# A nanobody against a Rogerhendrixvirus nuclease

Our target was a Rogerhendrixvirus nuclease, possibly just one domain of it: MAAPTNEAGLVKQIVVAVKKQYPDSWIMKVHGGPMQVAGIPDLLIVVHGLLIGAEVKHQKPRESEEHARGRATPIQRAQIEKLRKAGATADVVLSAQETLALIEQAIITNQEKRNG

Our starting binder was this nanobody, numbered sequentially along its chain: QVQLVESGGGLVQAGGSLRLSCAASGSLSGLVEEGWYRQAPGKQRELVATITSDGRINYADSVKGRFTISRDNAKNTVYLQMNSLKPEDTAVYYCRHDIKRGSIEVKYWGQGTQVTVSS

Folding the sequences together gives this model.
């Protein structure tokens, strides 16, 4: 699979990867409008009844991971924190691999809460 | 995805020894730490021993000098050698691998193996 060259391409790659691993997942691509709440993550994903918010950033050529993650705005980071306080899992992701790991983290954390 | 399978548990008399194995399948790229935890009935799960990806080892005080954690990278297997076993070591023993995928850290657990130490 060819490496994505921009954020839109990365989002498509993430959706494909998530649907391959979790065929019954529900995925909504979020785009902004003038009447929408600012900073909602690019992808809202439901797996096993768990909500995952993924704010997608494309790491540019010669860009560090730290700098790419830093392009998440304060408004976007505030929305991530609001999702976390509401019990969801949310973070900035640079890849399909990170997004799949975020989903796995949510599933495992939920299992720990039920057992503990 | 990473799957962990523990083996080597069983029934043993006090003073005896057991060797636990935790075989990992899947990609261990990004491994931060491997460890053994245990949970006795009615108690919370507690740390027994850990080994970091770069080889730093830590033990719970209750097992120091009796238990040894080790890793065989060729087999993707971590071991817990348990010597001088006591009845209070009776528990389900769980393997855990902490793996970082980019900035996301995931803690994978095995299903557990029972260790029973009779007096």
């Amino acid at each position: 699979m060819a490496a994505p060259t921009n954020e839109a391409g990365l989002v498509k790659q993430i959706v494909v990867a998530v649907k391959k691993q979790y065929p019954d997942s529900w995925i909504m691509k979020v785009h902004g409008g003038p009447m929408q709440v600012a900073g909602i993550p690019d992808l809202l994903i439901v797996v096993h009844g768990l909500l995952i918010g993924a704010e997608v950033k494309h790491q540019k050529p010669r860009e560090s991971e730290e700098h790419a993650r830093g392009r998440a705005t304060p408004i976007q980071r505030a929305q991530i924190e609001k999702l976390r306080k509401a019990g969801a899992t949310a973070d900035v992701v640079l890849s399909a691999q990170e997004t799949l790991a975020l989903i796995e983290q949510a599933i495992i954390t939920n299992q720990e809460k039920r057992n503990g | 995805q990473v799957q962990l399978v523990e083996s080597g548990g069983g029934l043993v008399q006090a003073g005896g020894s057991l060797r636990l194995s935790c075989a990992a399948s899947g990609s261990l790229s990004g491994l931060v730490e491997e460890g053994w935890y245990r949970q006795a009935p009615g108690k919370q799960r507690e740390l027994v021993a850990t080994i970091t990806s770069d080889g730093r080892i830590n033990y719970a005080d209750s097992v120091k000098g009796r238990f040894t954690i080790s890793r065989d990278n060729a087999k993707n297997t971590v071991y817990l050698q348990m010597n001088s076993l006591k009845p209070e070591d009776t528990a389900v023993y769980y393997c855990r691998h902490d793996i970082k995928r980019g900035s996301i850290e995931v803690k994978y657990w095995g299903q557990g193996t029972q260790v029973t130490v009779s007096s």

The site was mostly helical, with the target's Ala101 and Leu102 offering nonpolar surface amid charged and polar neighbours. The nanobody met it mainly through its CDR3 loop, where Ile104 and Val106 packed against the target while Ser103, the Glu105 backbone and Tyr108 made hydrogen bonds. Framework residues Gln1 and Trp109 also made contact.

Every structure and binding change here was computed, and none was observed in an experiment. Each mutant carried substitutions in the binder's CDR3 and was compared with the baseline, the best design up to that point.

## 1. Position 106

The valine 106 to leucine mutant showed improved predicted binding. Valine had packed against the target's Ala101 and Gln105. Leucine kept both and also reached Glu104 and Ile108 on that helix. Its extra carbon probably covered more surface, outweighing the lost contact between binder Arg101 and target Gln97. This became our baseline.

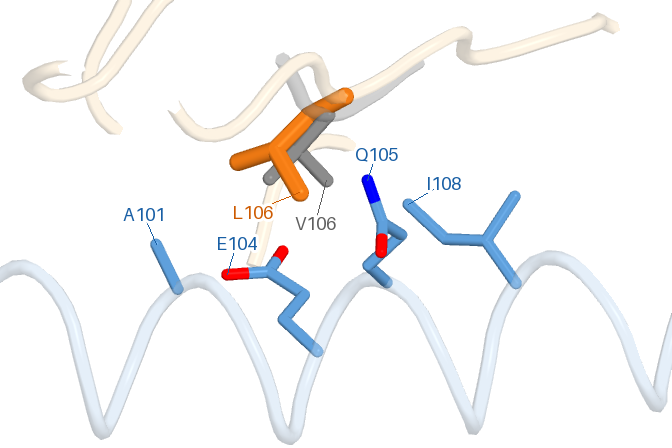
Valine 106 to leucine, with the old side chain gray, the new one orange, and target Ala101, Glu104, Gln105 and Ile108 blue. Each close-up shows one of several predicted models, with close polar atoms joined by dashes; some don't hold up in repeat predictions, and the text doesn't count them.

## 2. Positions 103 and 108

Serine 103 to leucine with tyrosine 108 to leucine was predicted to be strongly affinity-reducing. Serine had hydrogen-bonded to the target's Arg69, and tyrosine to its Glu104. Leucine's side chain can make neither bond, which may have mattered, but the mutant had no reliable pose to inspect.

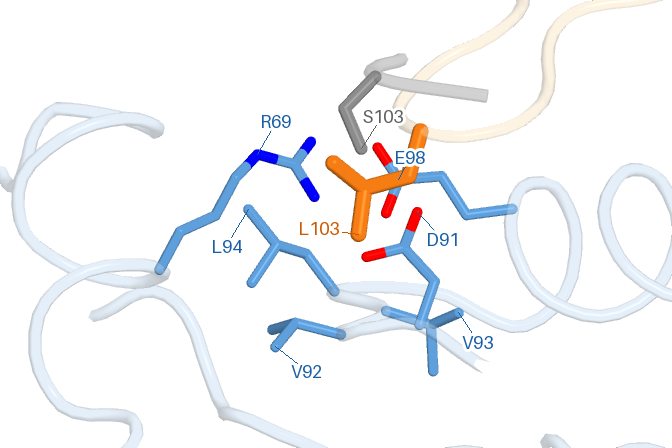
Serine 103 to leucine, overlaid on the baseline pose near target Arg69, Asp91 and Glu98.

## 3. Positions 104 and 108

With isoleucine 104 to valine and tyrosine 108 to valine, the modelled association seemed to deteriorate sharply. Isoleucine had nestled among the target's Asp91, Glu98, Ala101, Leu102 and Gln105, while tyrosine lay against its Glu104 and Ile108. No dependable pose emerged, and shrinking either side chain could have been responsible.

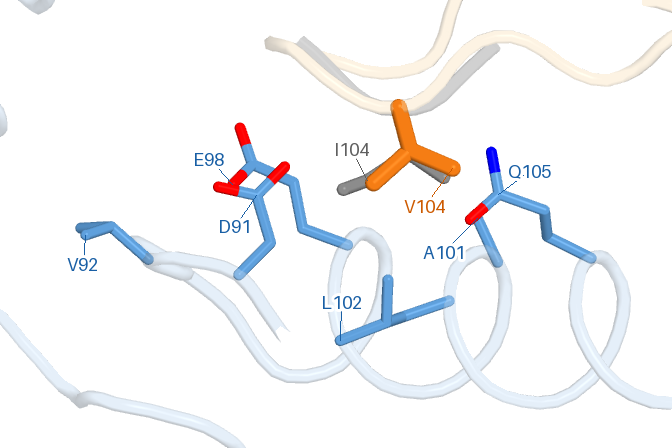
Isoleucine 104 to valine, beside target Asp91, Glu98, Ala101, Leu102 and Gln105.

## 4. Position 107

Here we modelled lysine 107 to aspartate, and it appeared to impair binding severely. Lysine had only grazed the target's Ile108, and aspartate grazed that residue and Glu112. Such faint contacts explained little, though reversing the charge near an acidic surface may have introduced repulsion.

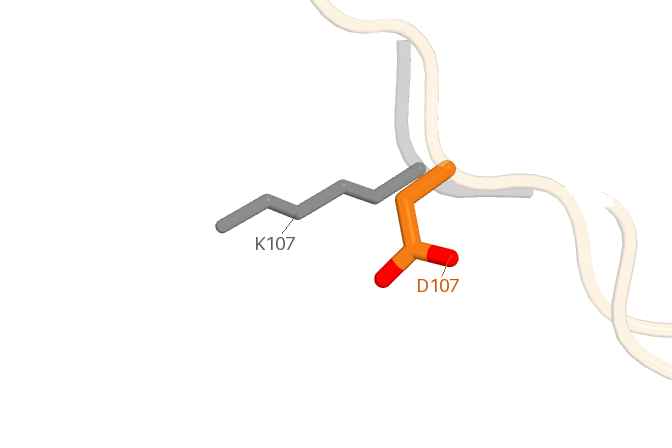
Lysine 107 to aspartate, with no target residue close enough to be drawn.

## 5. Positions 102 and 108

In the mutant combining glycine 102 to leucine and tyrosine 108 to asparagine, predicted binding was far weaker than in the baseline. Glycine had just brushed the target's Arg69 and Glu98. The pair added bulk there while removing the ring that lay on the target's Ile108. The pose was unresolved, and this mutant could not separate the two effects.

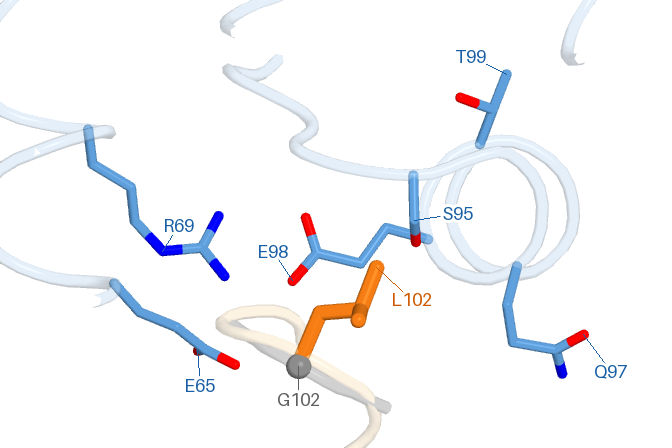
Glycine 102 to leucine, overlaid on the baseline pose near target Glu65, Arg69 and Glu98.

## 6. Position 106

The leucine 106 to methionine mutant was a much worse predicted binder than the baseline, with no trustworthy pose. Both residues are nonpolar, so that property alone was evidently insufficient. Perhaps leucine's branched end fitted between the target's Ala101 and Ile108 better than a long, flexible chain.

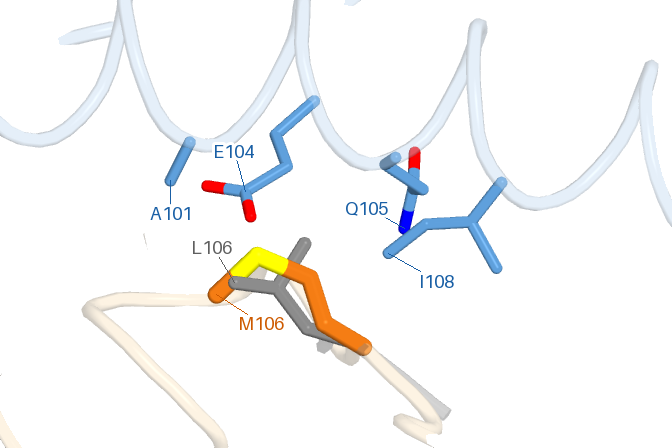
Leucine 106 to methionine, beside target Ala101, Glu104, Gln105 and Ile108.

## 7. Position 102

The glycine 102 to leucine mutant, this time with no other substitution, showed greatly reduced predicted binding. Again the binder could not be placed reliably, so this substitution was enough without any change at Tyr108. Glycine may have allowed a backbone turn, or a close approach to the target's Glu98, that leucine could not.

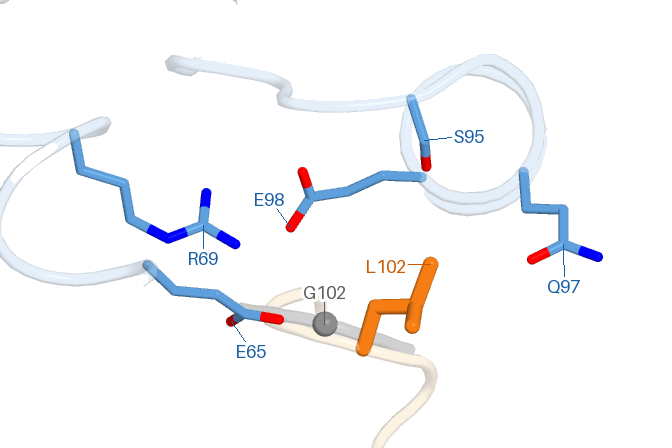
Glycine 102 to leucine, near target Glu65, Arg69, Gln97 and Glu98.

## 8. Positions 104 and 108

Isoleucine 104 to arginine with tyrosine 108 to methionine was classed by the prediction as strongly affinity-reducing. The pair put a charge where isoleucine had met the target's Ala101 and Leu102, and removed tyrosine's hydroxyl. Either could have hurt, and no credible pose told us which.

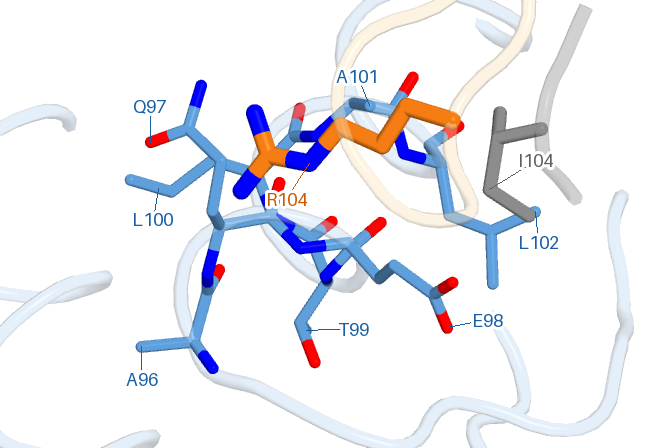
Isoleucine 104 to arginine, overlaid on the baseline pose near target Glu98, Ala101 and Leu102.

## 9. Position 101

With arginine 101 to asparagine, the predicted association seemed to deteriorate. Asparagine kept arginine's contact with the target's Ala101 and added Gln97. However, the target's Glu98 lost both its hydrogen bond with the backbone of binder Ser103 and its packing with binder Ile104. A local gain apparently came with a shift further along the loop.

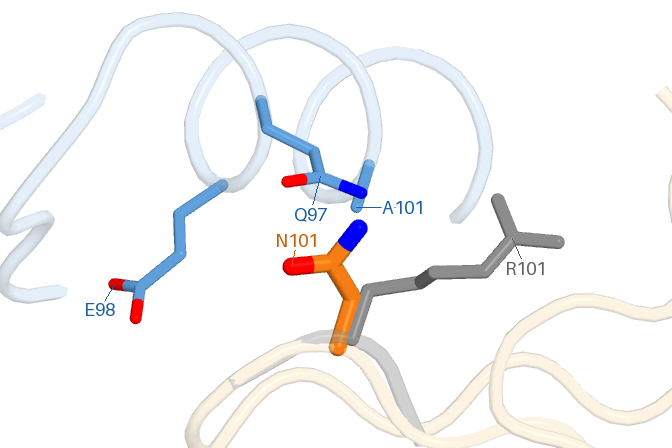
Arginine 101 to asparagine, beside target Gln97, Glu98 and Ala101.

## 10. Positions 102 and 104

Next came glycine 102 to lysine with isoleucine 104 to tyrosine, which appeared to impair modelled binding greatly. Both substitutions added bulk, one near the target's Arg69 and the other against its Ala101 and Leu102. Crowding was a plausible cause, but the pose was too uncertain to confirm it.

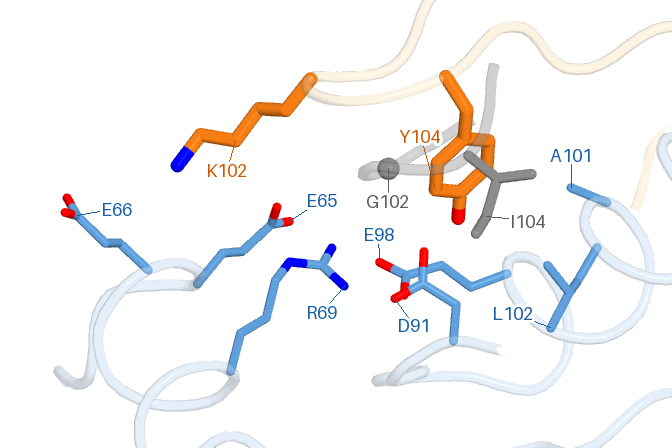
Isoleucine 104 to tyrosine and glycine 102 to lysine, near target Arg69, Asp91, Glu98 and Leu102.

## 11. Position 105

In the glutamate 105 to arginine mutant, predicted binding was weaker than in the baseline. Glutamate had made a backbone hydrogen bond to the target's Gln105, which arginine only skimmed. Binder Ile104 also lost contact with target Glu98. Arginine has the same backbone atoms, so the substitution probably acted by repositioning the loop.

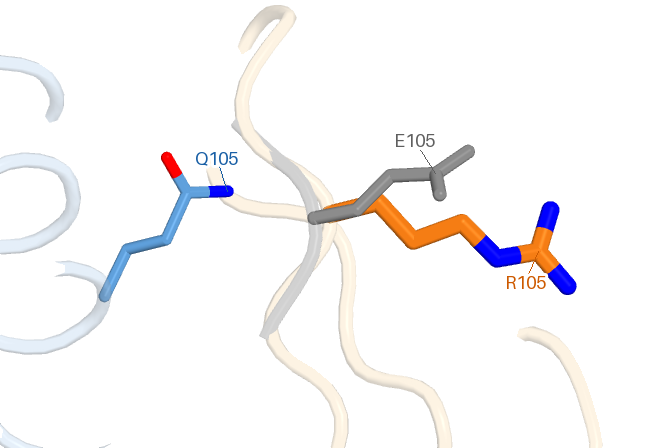
Glutamate 105 to arginine, beside target Gln105.

## 12. Positions 101 and 108

The mutant with arginine 101 to methionine and tyrosine 108 to valine was a far worse predicted binder than the baseline, and its placement was unreliable. Methionine could in principle pack on the target's Ala101 as arginine had, whereas valine could not replace tyrosine's bond to target Glu104. That cast suspicion on position 108 without isolating it.

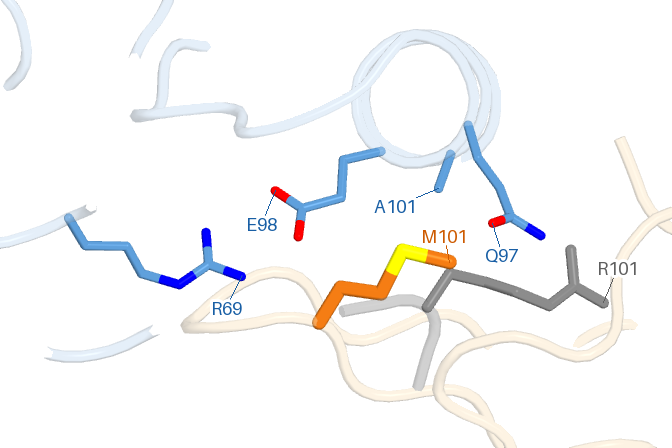
Arginine 101 to methionine, near target Arg69, Gln97, Glu98 and Ala101.

## 13. Position 106

The leucine 106 to asparagine mutant showed reduced predicted binding. Asparagine still packed against the target's Gln105 and Ile108 and hydrogen-bonded to its Ala101 backbone, but neither it nor binder Gln1 now packed on target Glu104. Binder Ser103 traded its bonds with target Arg69 and Glu98 for one with Asp91.

The new bonds apparently did not repay the losses. Still, asparagine, branched like leucine, cost less than methionine had, suggesting that shape mattered here.

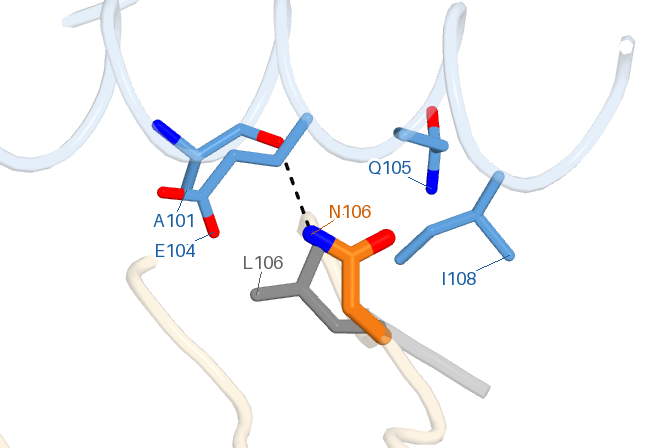
Leucine 106 to asparagine, beside target Ala101, Glu104, Gln105 and Ile108.

## 14. Positions 104 and 105

Isoleucine 104 to proline with glutamate 105 to aspartate came out as strongly affinity-reducing in the prediction. No convincing pose remained. Proline may have sacrificed isoleucine's packing and bent the neighbouring backbone away from the target's Gln105, though aspartate could also have contributed.

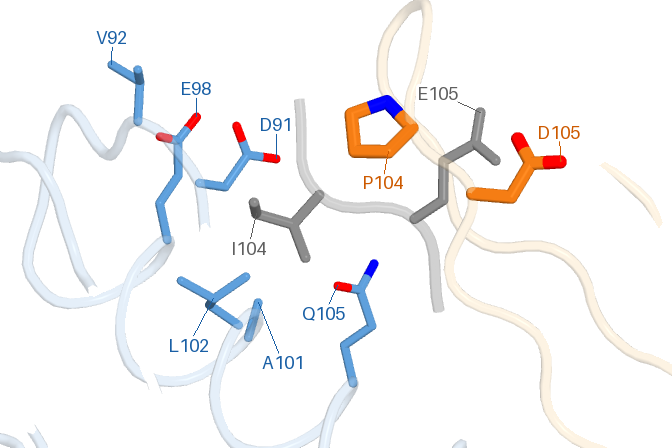
Isoleucine 104 to proline and glutamate 105 to aspartate, overlaid on the baseline pose near target Glu98, Leu102 and Gln105.

## 15. Positions 103 and 105

With serine 103 to valine and glutamate 105 to aspartate, the modelled association seemed to deteriorate badly. Aspartate preserved the backbone bond to the target's Gln105. Valine still packed on target Arg69, but serine's hydrogen bonds to Arg69 and Glu98 vanished, as did binder Ile104's contact with Glu98. Those losses may have contributed, though neither substitution was tested alone.

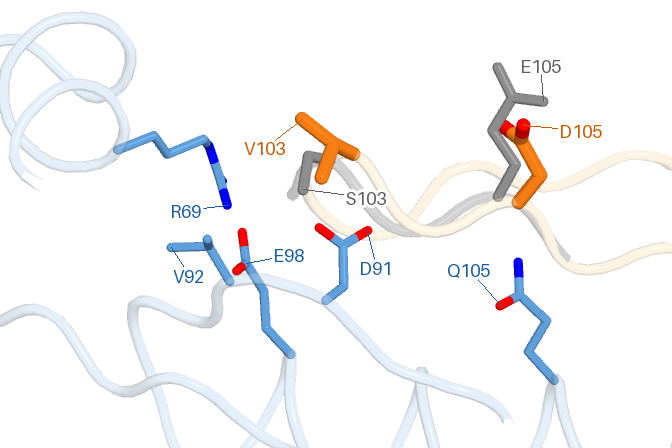
Serine 103 to valine and glutamate 105 to aspartate, near target Arg69, Glu98 and Gln105.

## 16. Positions 101 and 103

We then modelled arginine 101 to valine with serine 103 to asparagine, which appeared to enhance binding. Valine packed against the target's Gln97, Glu98 and Ala101, where arginine had packed only on Ala101. Asparagine rested on target Arg69 without either of serine's hydrogen bonds, and binder Ile104 lost contact with target Glu98.

Those same losses had occurred in mutant 15, so they could not alone explain its outcome. Broader packing at 101 may have compensated here, but the credit belonged to the pair, which joined Leu106 in our new baseline.

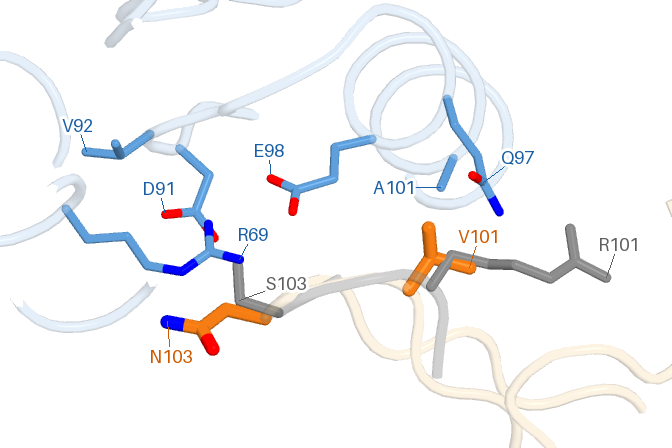
Arginine 101 to valine and serine 103 to asparagine, near target Arg69, Gln97, Glu98 and Ala101.

## 17. Position 102

In the glycine 102 to proline mutant, predicted binding was much weaker than in the new baseline. Glycine had lightly touched the target's Glu65, Arg69 and Glu98. Proline packed on Glu98, which regained contact with binder Ile104 but lost binder Val101. That exchange hardly explained so large a drop. As with leucine, the loop may have missed glycine's small size or flexibility.

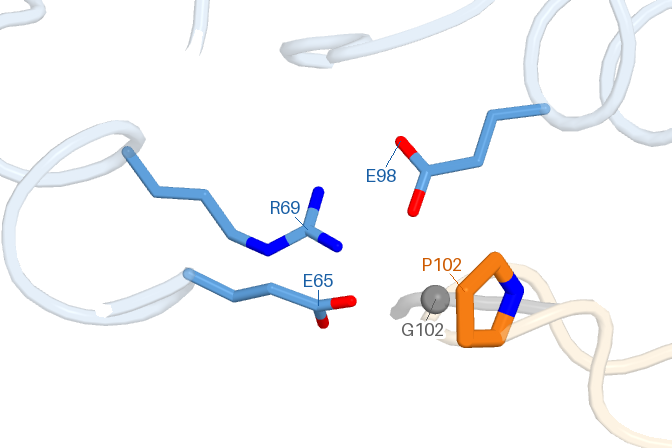
Glycine 102 to proline, near target Glu65, Arg69 and Glu98.

## What this target wants from a binder

The best design was mutant 16, carrying Val101, Asn103 and Leu106: QVQLVESGGGLVQAGGSLRLSCAASGSLSGLVEEGWYRQAPGKQRELVATITSDGRINYADSVKGRFTISRDNAKNTVYLQMNSLKPEDTAVYYCRHDIKVGNIELKYWGQGTQVTVSS

It was predicted to bind far better than the starting nanobody, although confidence in its interface was only moderate.

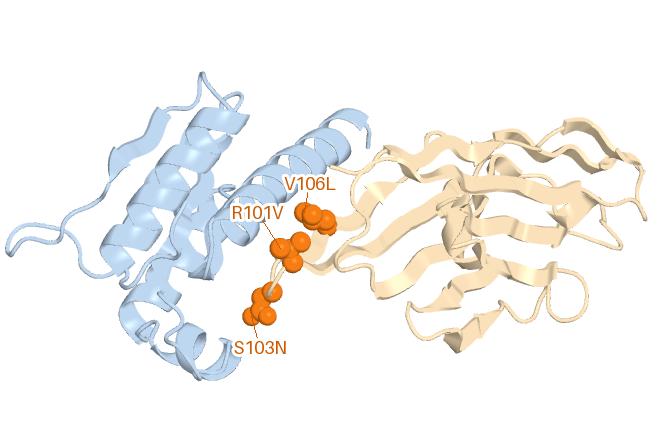
The final complex, with the target pale blue, the binder pale orange, and side chains that differ from the start as orange spheres.

The predictions favored branched, nonpolar side chains gathered around the target's Ala101: binder Val101 toward Gln97 and Glu98, Ile104 toward Leu102, and Leu106 toward Ile108. Leucine at 106 was the only gain isolated to one substitution. Val101 was favored together with Asn103, a polar residue lying against the target's Arg69.

They also favored keeping binder Gly102, Lys107, and Glu105 with its backbone bond to target Gln105. Tyr108 supplied both a ring for packing and a hydroxyl for target Glu104. Every mutant replacing Tyr108 or Ile104 fared much worse, though always with a second substitution present.

The binder substitutions to avoid, on these predictions, were leucine or proline at 102, asparagine at 101, arginine at 105, methionine or asparagine at 106, and aspartate at 107. Overall, a close fit along the target's helix seemed to matter more than added hydrogen bonds.